The starting design is a 120-residue nanobody directed at a DUF2917 domain-containing protein from Chitinimonas taiwanensis. It has no settled place on that target: the modelling leaves its position and orientation uncertain. All structures and binding effects described here are computational predictions, and none has been measured.

Target sequence: MQQSYRLSKESLLTLPTRAGSCIAVESGVIWFTAAGADIVLGRGHSYQLAQDEALLIQALADTHFSLRSEARTPNLPLRLANLFGRNKLLSH

Starting nanobody: QVQLQESGGGLVQAGGSLRLSCAASGSISSLDVMGWYRQAPGKEREFVAGIVGGILIKYADSVKGRFTISRDNDTVYLQMNSLKPEDTAVYYCAATLVGLVRFGRDADYWGQGTQVTVSS

Residues are numbered sequentially along each chain, not by an antibody scheme. Each step makes a mutation in the template, meaning the best nanobody so far, and is judged against it.

## Step 1: L56I

L56I, in CDR2, weakens predicted binding. Isoleucine keeps leucine's size and hydrophobicity but branches closer to the backbone. Neither version docks reliably, so the loss cannot be traced to a contact.

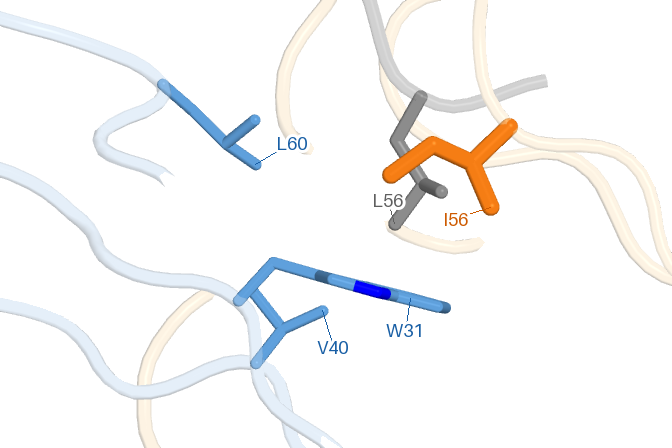
L56I near target W31, V40 and L60, with the old side chain in gray, the new one in orange and target residues in blue. The close-ups each come from a single predicted structure, whose polar contacts are dashed; a bond that most other predictions lack is treated as absent in the text.

## Step 2: G99E

Predicted binding is weaker with G99E in CDR3. Glutamate adds bulk and negative charge while restricting the backbone more than glycine does. Any of these could matter, but the placement remains too uncertain to tell.

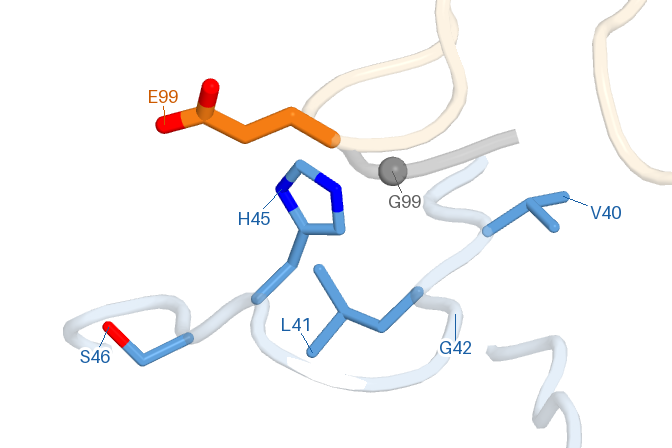
G99E with target V40, L41, G42, H45 and S46.

## Step 3: I55K

I55K also gives weaker predicted binding. It replaces a hydrophobic CDR2 side chain with a long, positively charged one. No dependable interface exists before or after to explain the result.

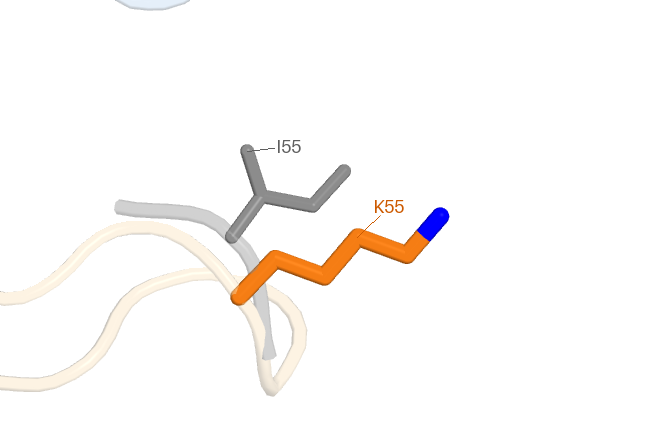
I55K, with the old binder laid onto the new pose and no target residue close enough to draw.

## Step 4: V98P

With V98P, predicted binding is about the same. Proline constrains the CDR3 backbone and removes an amide hydrogen, yet the nanobody still finds no definite position. The starting design remains the template.

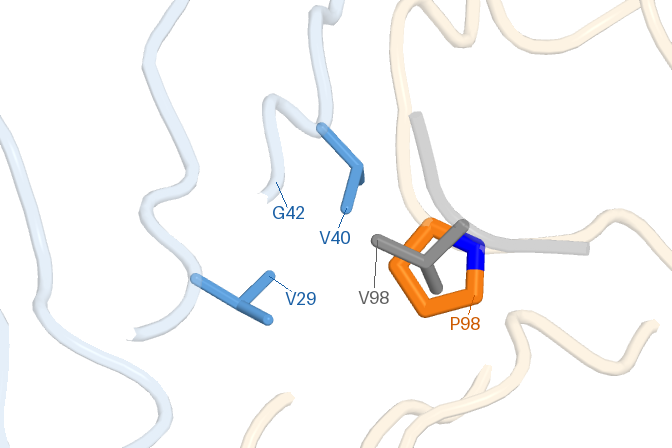
V98P beside target V29, V40 and G42.

## Step 5: F103Y

F103Y, in CDR3, leaves predicted binding weaker. Tyrosine retains the aromatic ring and adds a polar hydroxyl. The docking is still unresolved, so the surroundings of that hydroxyl are unknown.

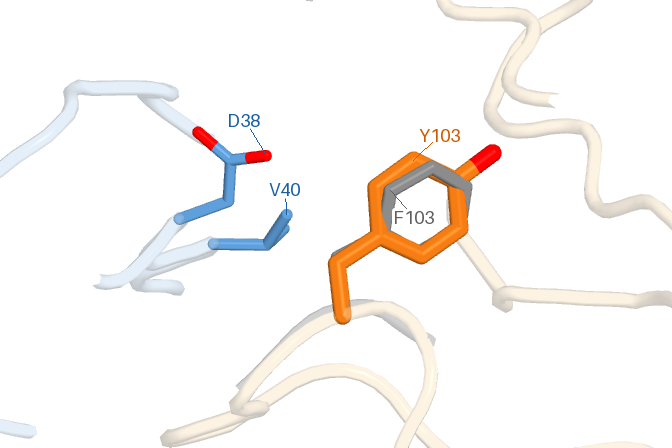
F103Y near target D38 and V40.

## Step 6: F103I

F103I strengthens predicted binding and is carried into the template. The nanobody now takes up a well-defined position. Its I103 makes a backbone-to-backbone hydrogen bond with target D38 and rests against target D38 and V40, both in a strand.

Isoleucine is beta-branched, meaning that it forks at the first side-chain carbon, and such residues favor an extended backbone. That preference and its compact shape may suit pairing with the target strand better than either aromatic residue does.

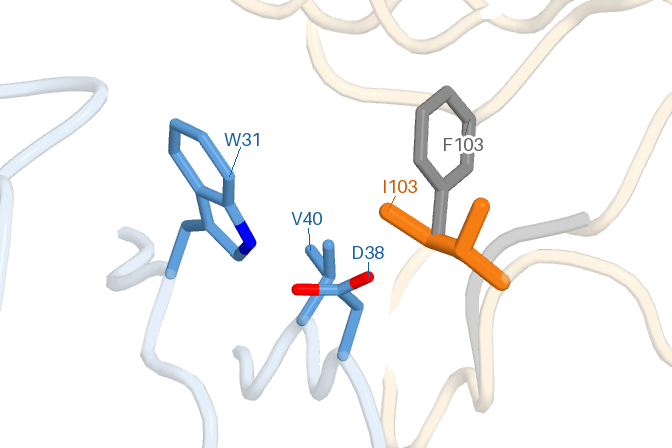
F103I with target W31, D38 and V40.

## Step 7: G99L

Predicted binding becomes much weaker with G99L. In the template, G99 hydrogen-bonds through its backbone to the backbone of target G42. With leucine there, the nanobody loses its defined placement. So close an approach may leave no room for a side chain, which would also fit the earlier result with glutamate.

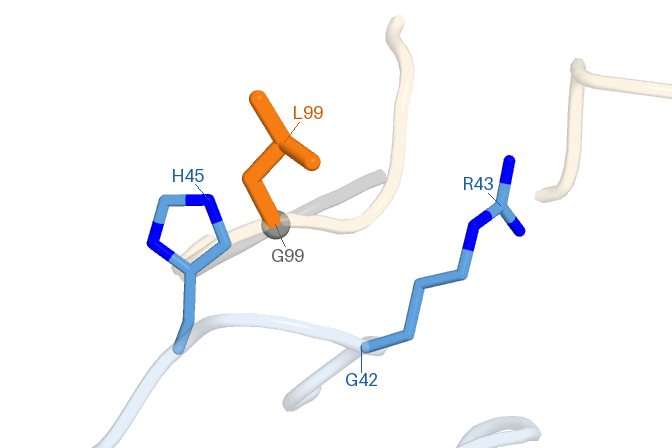
G99L beside target G42, R43 and H45.

## Step 8: I57K

I57K, in CDR2, makes predicted binding stronger and joins F103I in the template. Neither the old isoleucine nor the new lysine touches the target consistently, but the neighboring binder residue K58 gains contact with target W31.

Lysine's hydrocarbon stem can lie well against a tryptophan ring. The benefit may therefore be indirect, through a small adjustment of CDR2 that brings K58 into place.

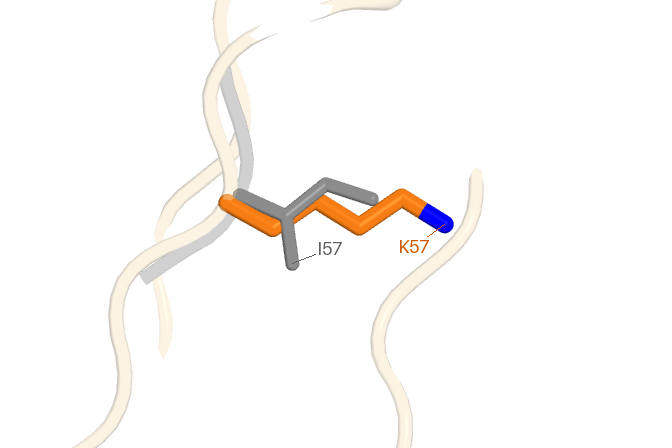
I57K, with no target residue close enough to draw.

## Step 9: V33I

For V33I in CDR1, predicted binding is far weaker. The template's V33 sits against target V40, whereas the isoleucine variant cannot be placed reliably. The mutation adds only one methylene group, suggesting that this hydrophobic contact has little room to spare.

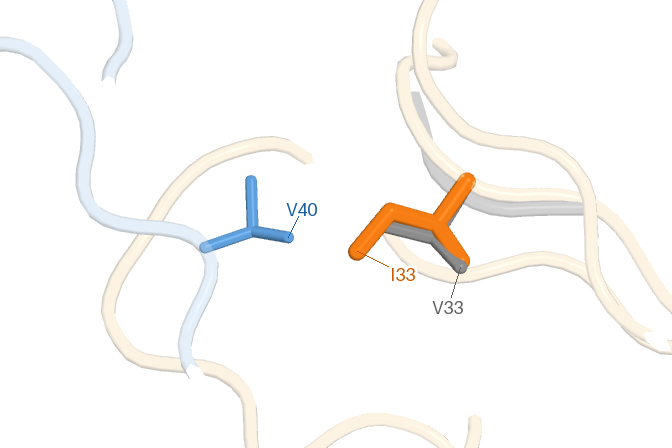
V33I and target V40, with the variant laid onto the earlier design's pose.

## Step 10: L56I

L56I, now tried in a template with a defined interface, again weakens predicted binding. The binder's L56 leans on target W31. I56 keeps that contact and also reaches target L60, but the adjacent binder residue I55 loses its own contact with L60.

The altered branching may disturb how these neighbors share the hydrophobic surface. A contact gained by the mutated residue can come at a cost next door.

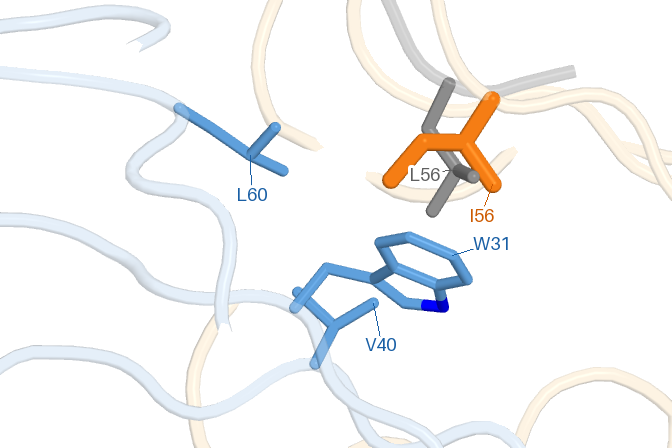
L56I with target W31, V40 and L60.

## Step 11: L100K

L100K sharply weakens predicted binding. In the template, this CDR3 leucine nestles against target L41, H45 and Y47. With lysine, the docking becomes uncertain. These aliphatic and aromatic neighbors suit a branched hydrophobic side chain, and placing a charge among them probably costs favorable interactions with water.

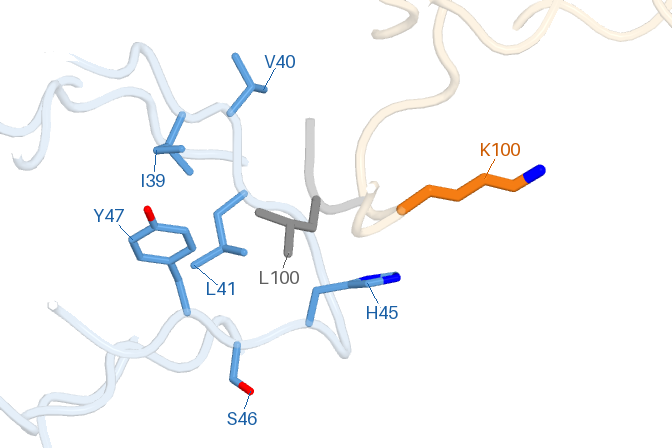
L100K among target L41, H45, Y47 and their neighbors, with the variant laid onto the earlier design's pose.

## Step 12: T96A

Predicted binding is much stronger with T96A, which is kept alongside F103I and I57K. Neither threonine nor alanine at this CDR3 position has a persistent target contact. Elsewhere, the binder's V52 stops touching target V40.

The contacts do not explain so large a gain. One possibility is that a smaller residue near the base of CDR3 lets the loop settle more comfortably.

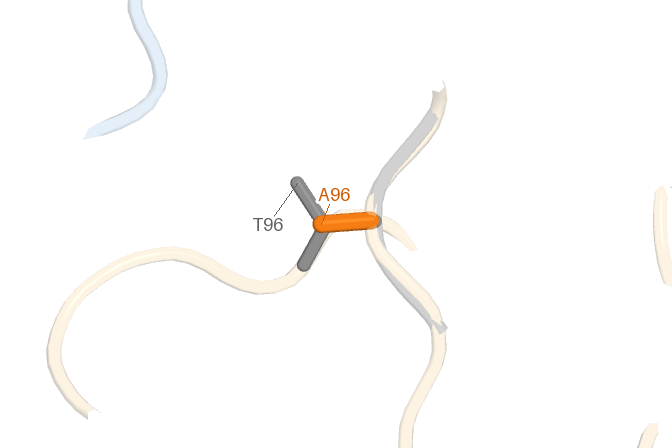
T96A, with the old binder laid onto the new pose and no target residue close enough to draw.

## Step 13: D106Y

D106Y makes predicted binding much weaker. The template's D106, in CDR3, has no lasting contact with the target, yet replacing it leaves the whole nanobody without a reliable position. The aspartate may help shape the loop, or the bulky ring may interfere with it. The contacts cannot distinguish these explanations.

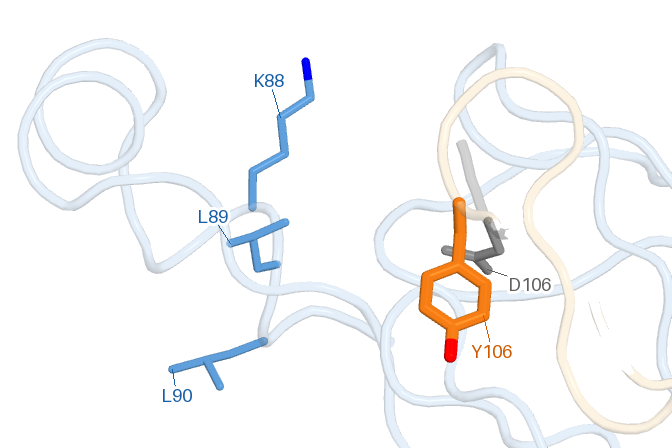
D106Y near target K88, L89 and L90.

## Step 14: D108G

With D108G, predicted binding is weaker. Neither residue engages the target steadily, although the binder's V52 regains contact with target V40. Glycine removes a charge and adds flexibility, which might leave CDR3 less well organized, but no lost contact accounts for the result.

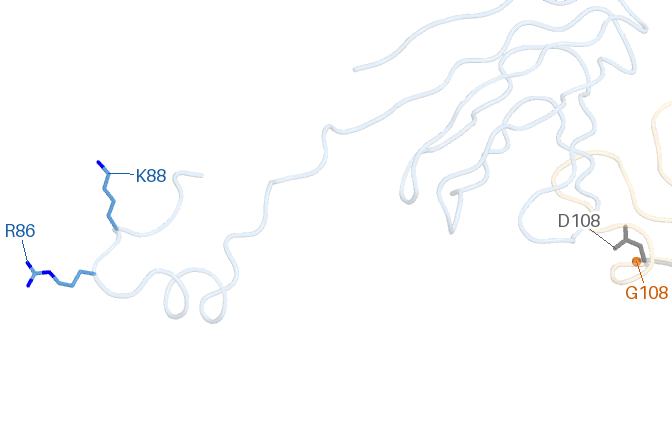
D108G near target R86 and K88.

## Step 15: V52L

V52L, in CDR2, gives far weaker predicted binding. The template's V52 touches target L60, and the longer leucine reaches both L60 and target V40. Meanwhile the binder's L31 separates from target L60, and its I55 from target K9 and E10. The added bulk seems to push neighboring parts of the nanobody away from their partners.

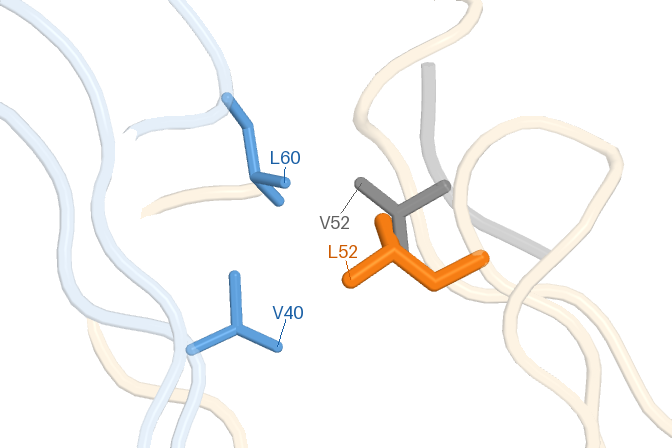
V52L with target V40 and L60.

## Step 16: I103M

Predicted binding weakens greatly with I103M. Methionine preserves the backbone hydrogen bond to target D38 but loses isoleucine's close fit against target D38 and V40. The binder's K58 also comes away from target W31, while its V52 picks up target V40.

The backbone bond alone is evidently not enough. Together with the phenylalanine and tyrosine results, this points to a need for compact, branched shape as well as hydrophobicity.

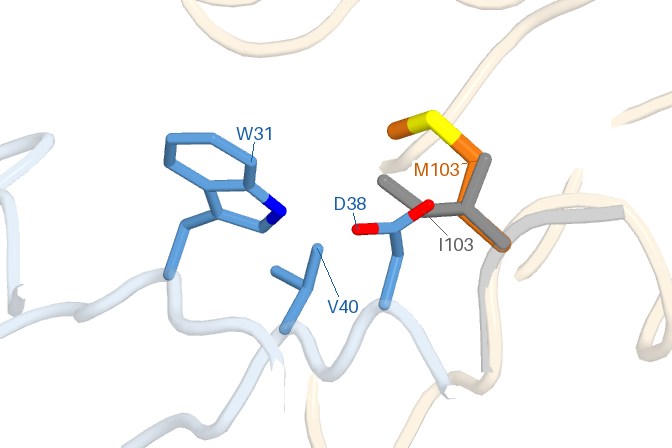
I103M with target W31, D38 and V40.

## Step 17: G99A

G99A leaves predicted binding far weaker. The template pairs the backbone of G99 with that of target G42, and adding just a methyl group makes the docking unreliable. Glutamate, leucine and alanine have all done worse than glycine here. The likely reason is a lack of space, or a backbone conformation that only glycine adopts easily.

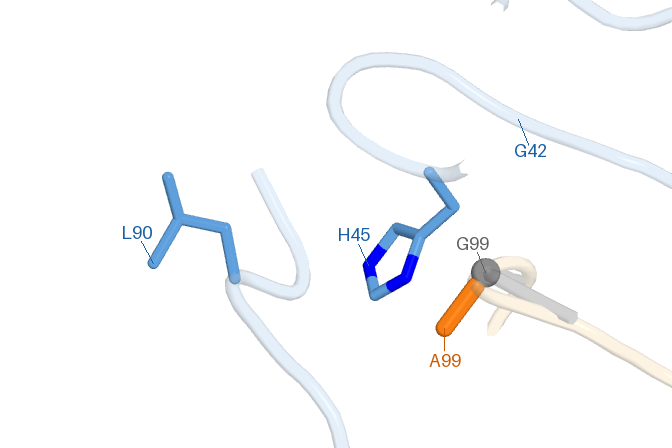
G99A near target G42, H45 and L90.

## Step 18: L97G

L97G, in CDR3, weakens predicted binding. Position 97 holds no regular contact with the target before or after, so the cause is not apparent at the interface. Leucine may support the loop from within, and glycine would remove that support while loosening the backbone.

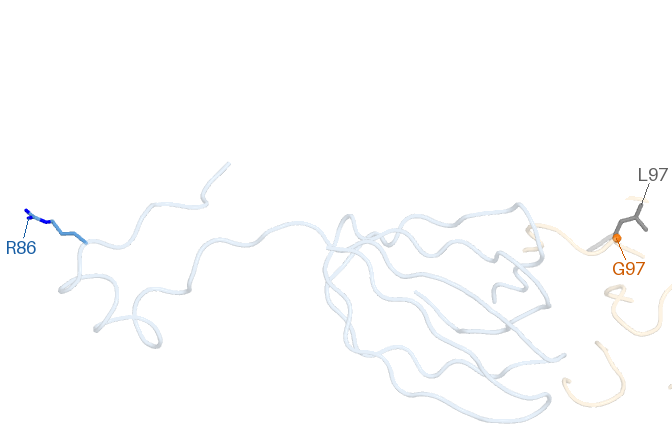
L97G near target R86.

## Step 19: V52I

Predicted binding is much weaker with V52I. Like leucine, isoleucine keeps valine's contact with target L60 and adds target V40. The binder's I55 loses target K9 and L60, and its K58 no longer lies snugly against target D38. Since isoleucine retains valine's beta branch, extra size is the likeliest problem shared by both replacements.

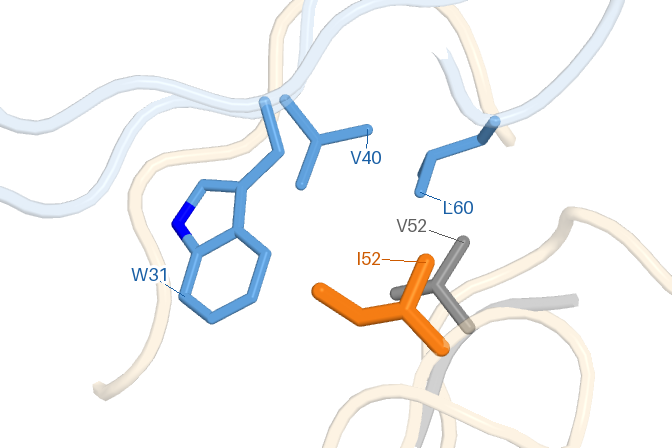
V52I with target W31, V40 and L60.

## The resulting design

The best design is the template from step 12, carrying I57K/T96A/F103I. Its predicted binding is much stronger than that of the starting nanobody, and its interface is modelled with confidence. Of the mutated residues, only I103 contacts the target consistently.

Final nanobody: QVQLQESGGGLVQAGGSLRLSCAASGSISSLDVMGWYRQAPGKEREFVAGIVGGILKKYADSVKGRFTISRDNDTVYLQMNSLKPEDTAVYYCAAALVGLVRIGRDADYWGQGTQVTVSS

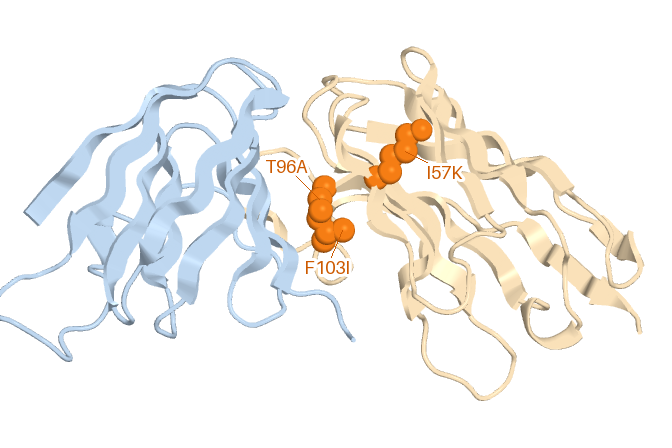
The whole final complex, with the target in pale blue, the binder in pale orange and the side chains that differ from the start as orange spheres.

## What this target wants from a binder

The predictions favor a CDR3 that runs along the target strand from D38 to G42. Binder G99, V101 and I103 form backbone hydrogen bonds with target G42, V40 and D38, respectively. Position 99 does best as glycine and position 103 as isoleucine. A hydrophobic L100 suits target L41 and Y47, while binder V98 meets target V29 and binder R102 lies against target I39.

CDR1 and CDR2 add closely fitted hydrophobic side chains. Binder V33 covers target V40, and binder L56 meets target W31. Binder L31, V52 and I55 gather around target L60, with L31 also reaching target V29 and I55 reaching target K9 and E10. Binder K58 lays its side chain against target W31 and forms a salt bridge with target D38.

Away from direct contact, the predictions favor lysine at binder position 57 and alanine at 96, with L97, D106 and D108 retained. They argue against enlarging the valines at 33 and 52, adding a side chain at 99, putting lysine at 55 or 100, switching 56 to isoleucine, or using an aromatic residue or methionine at 103.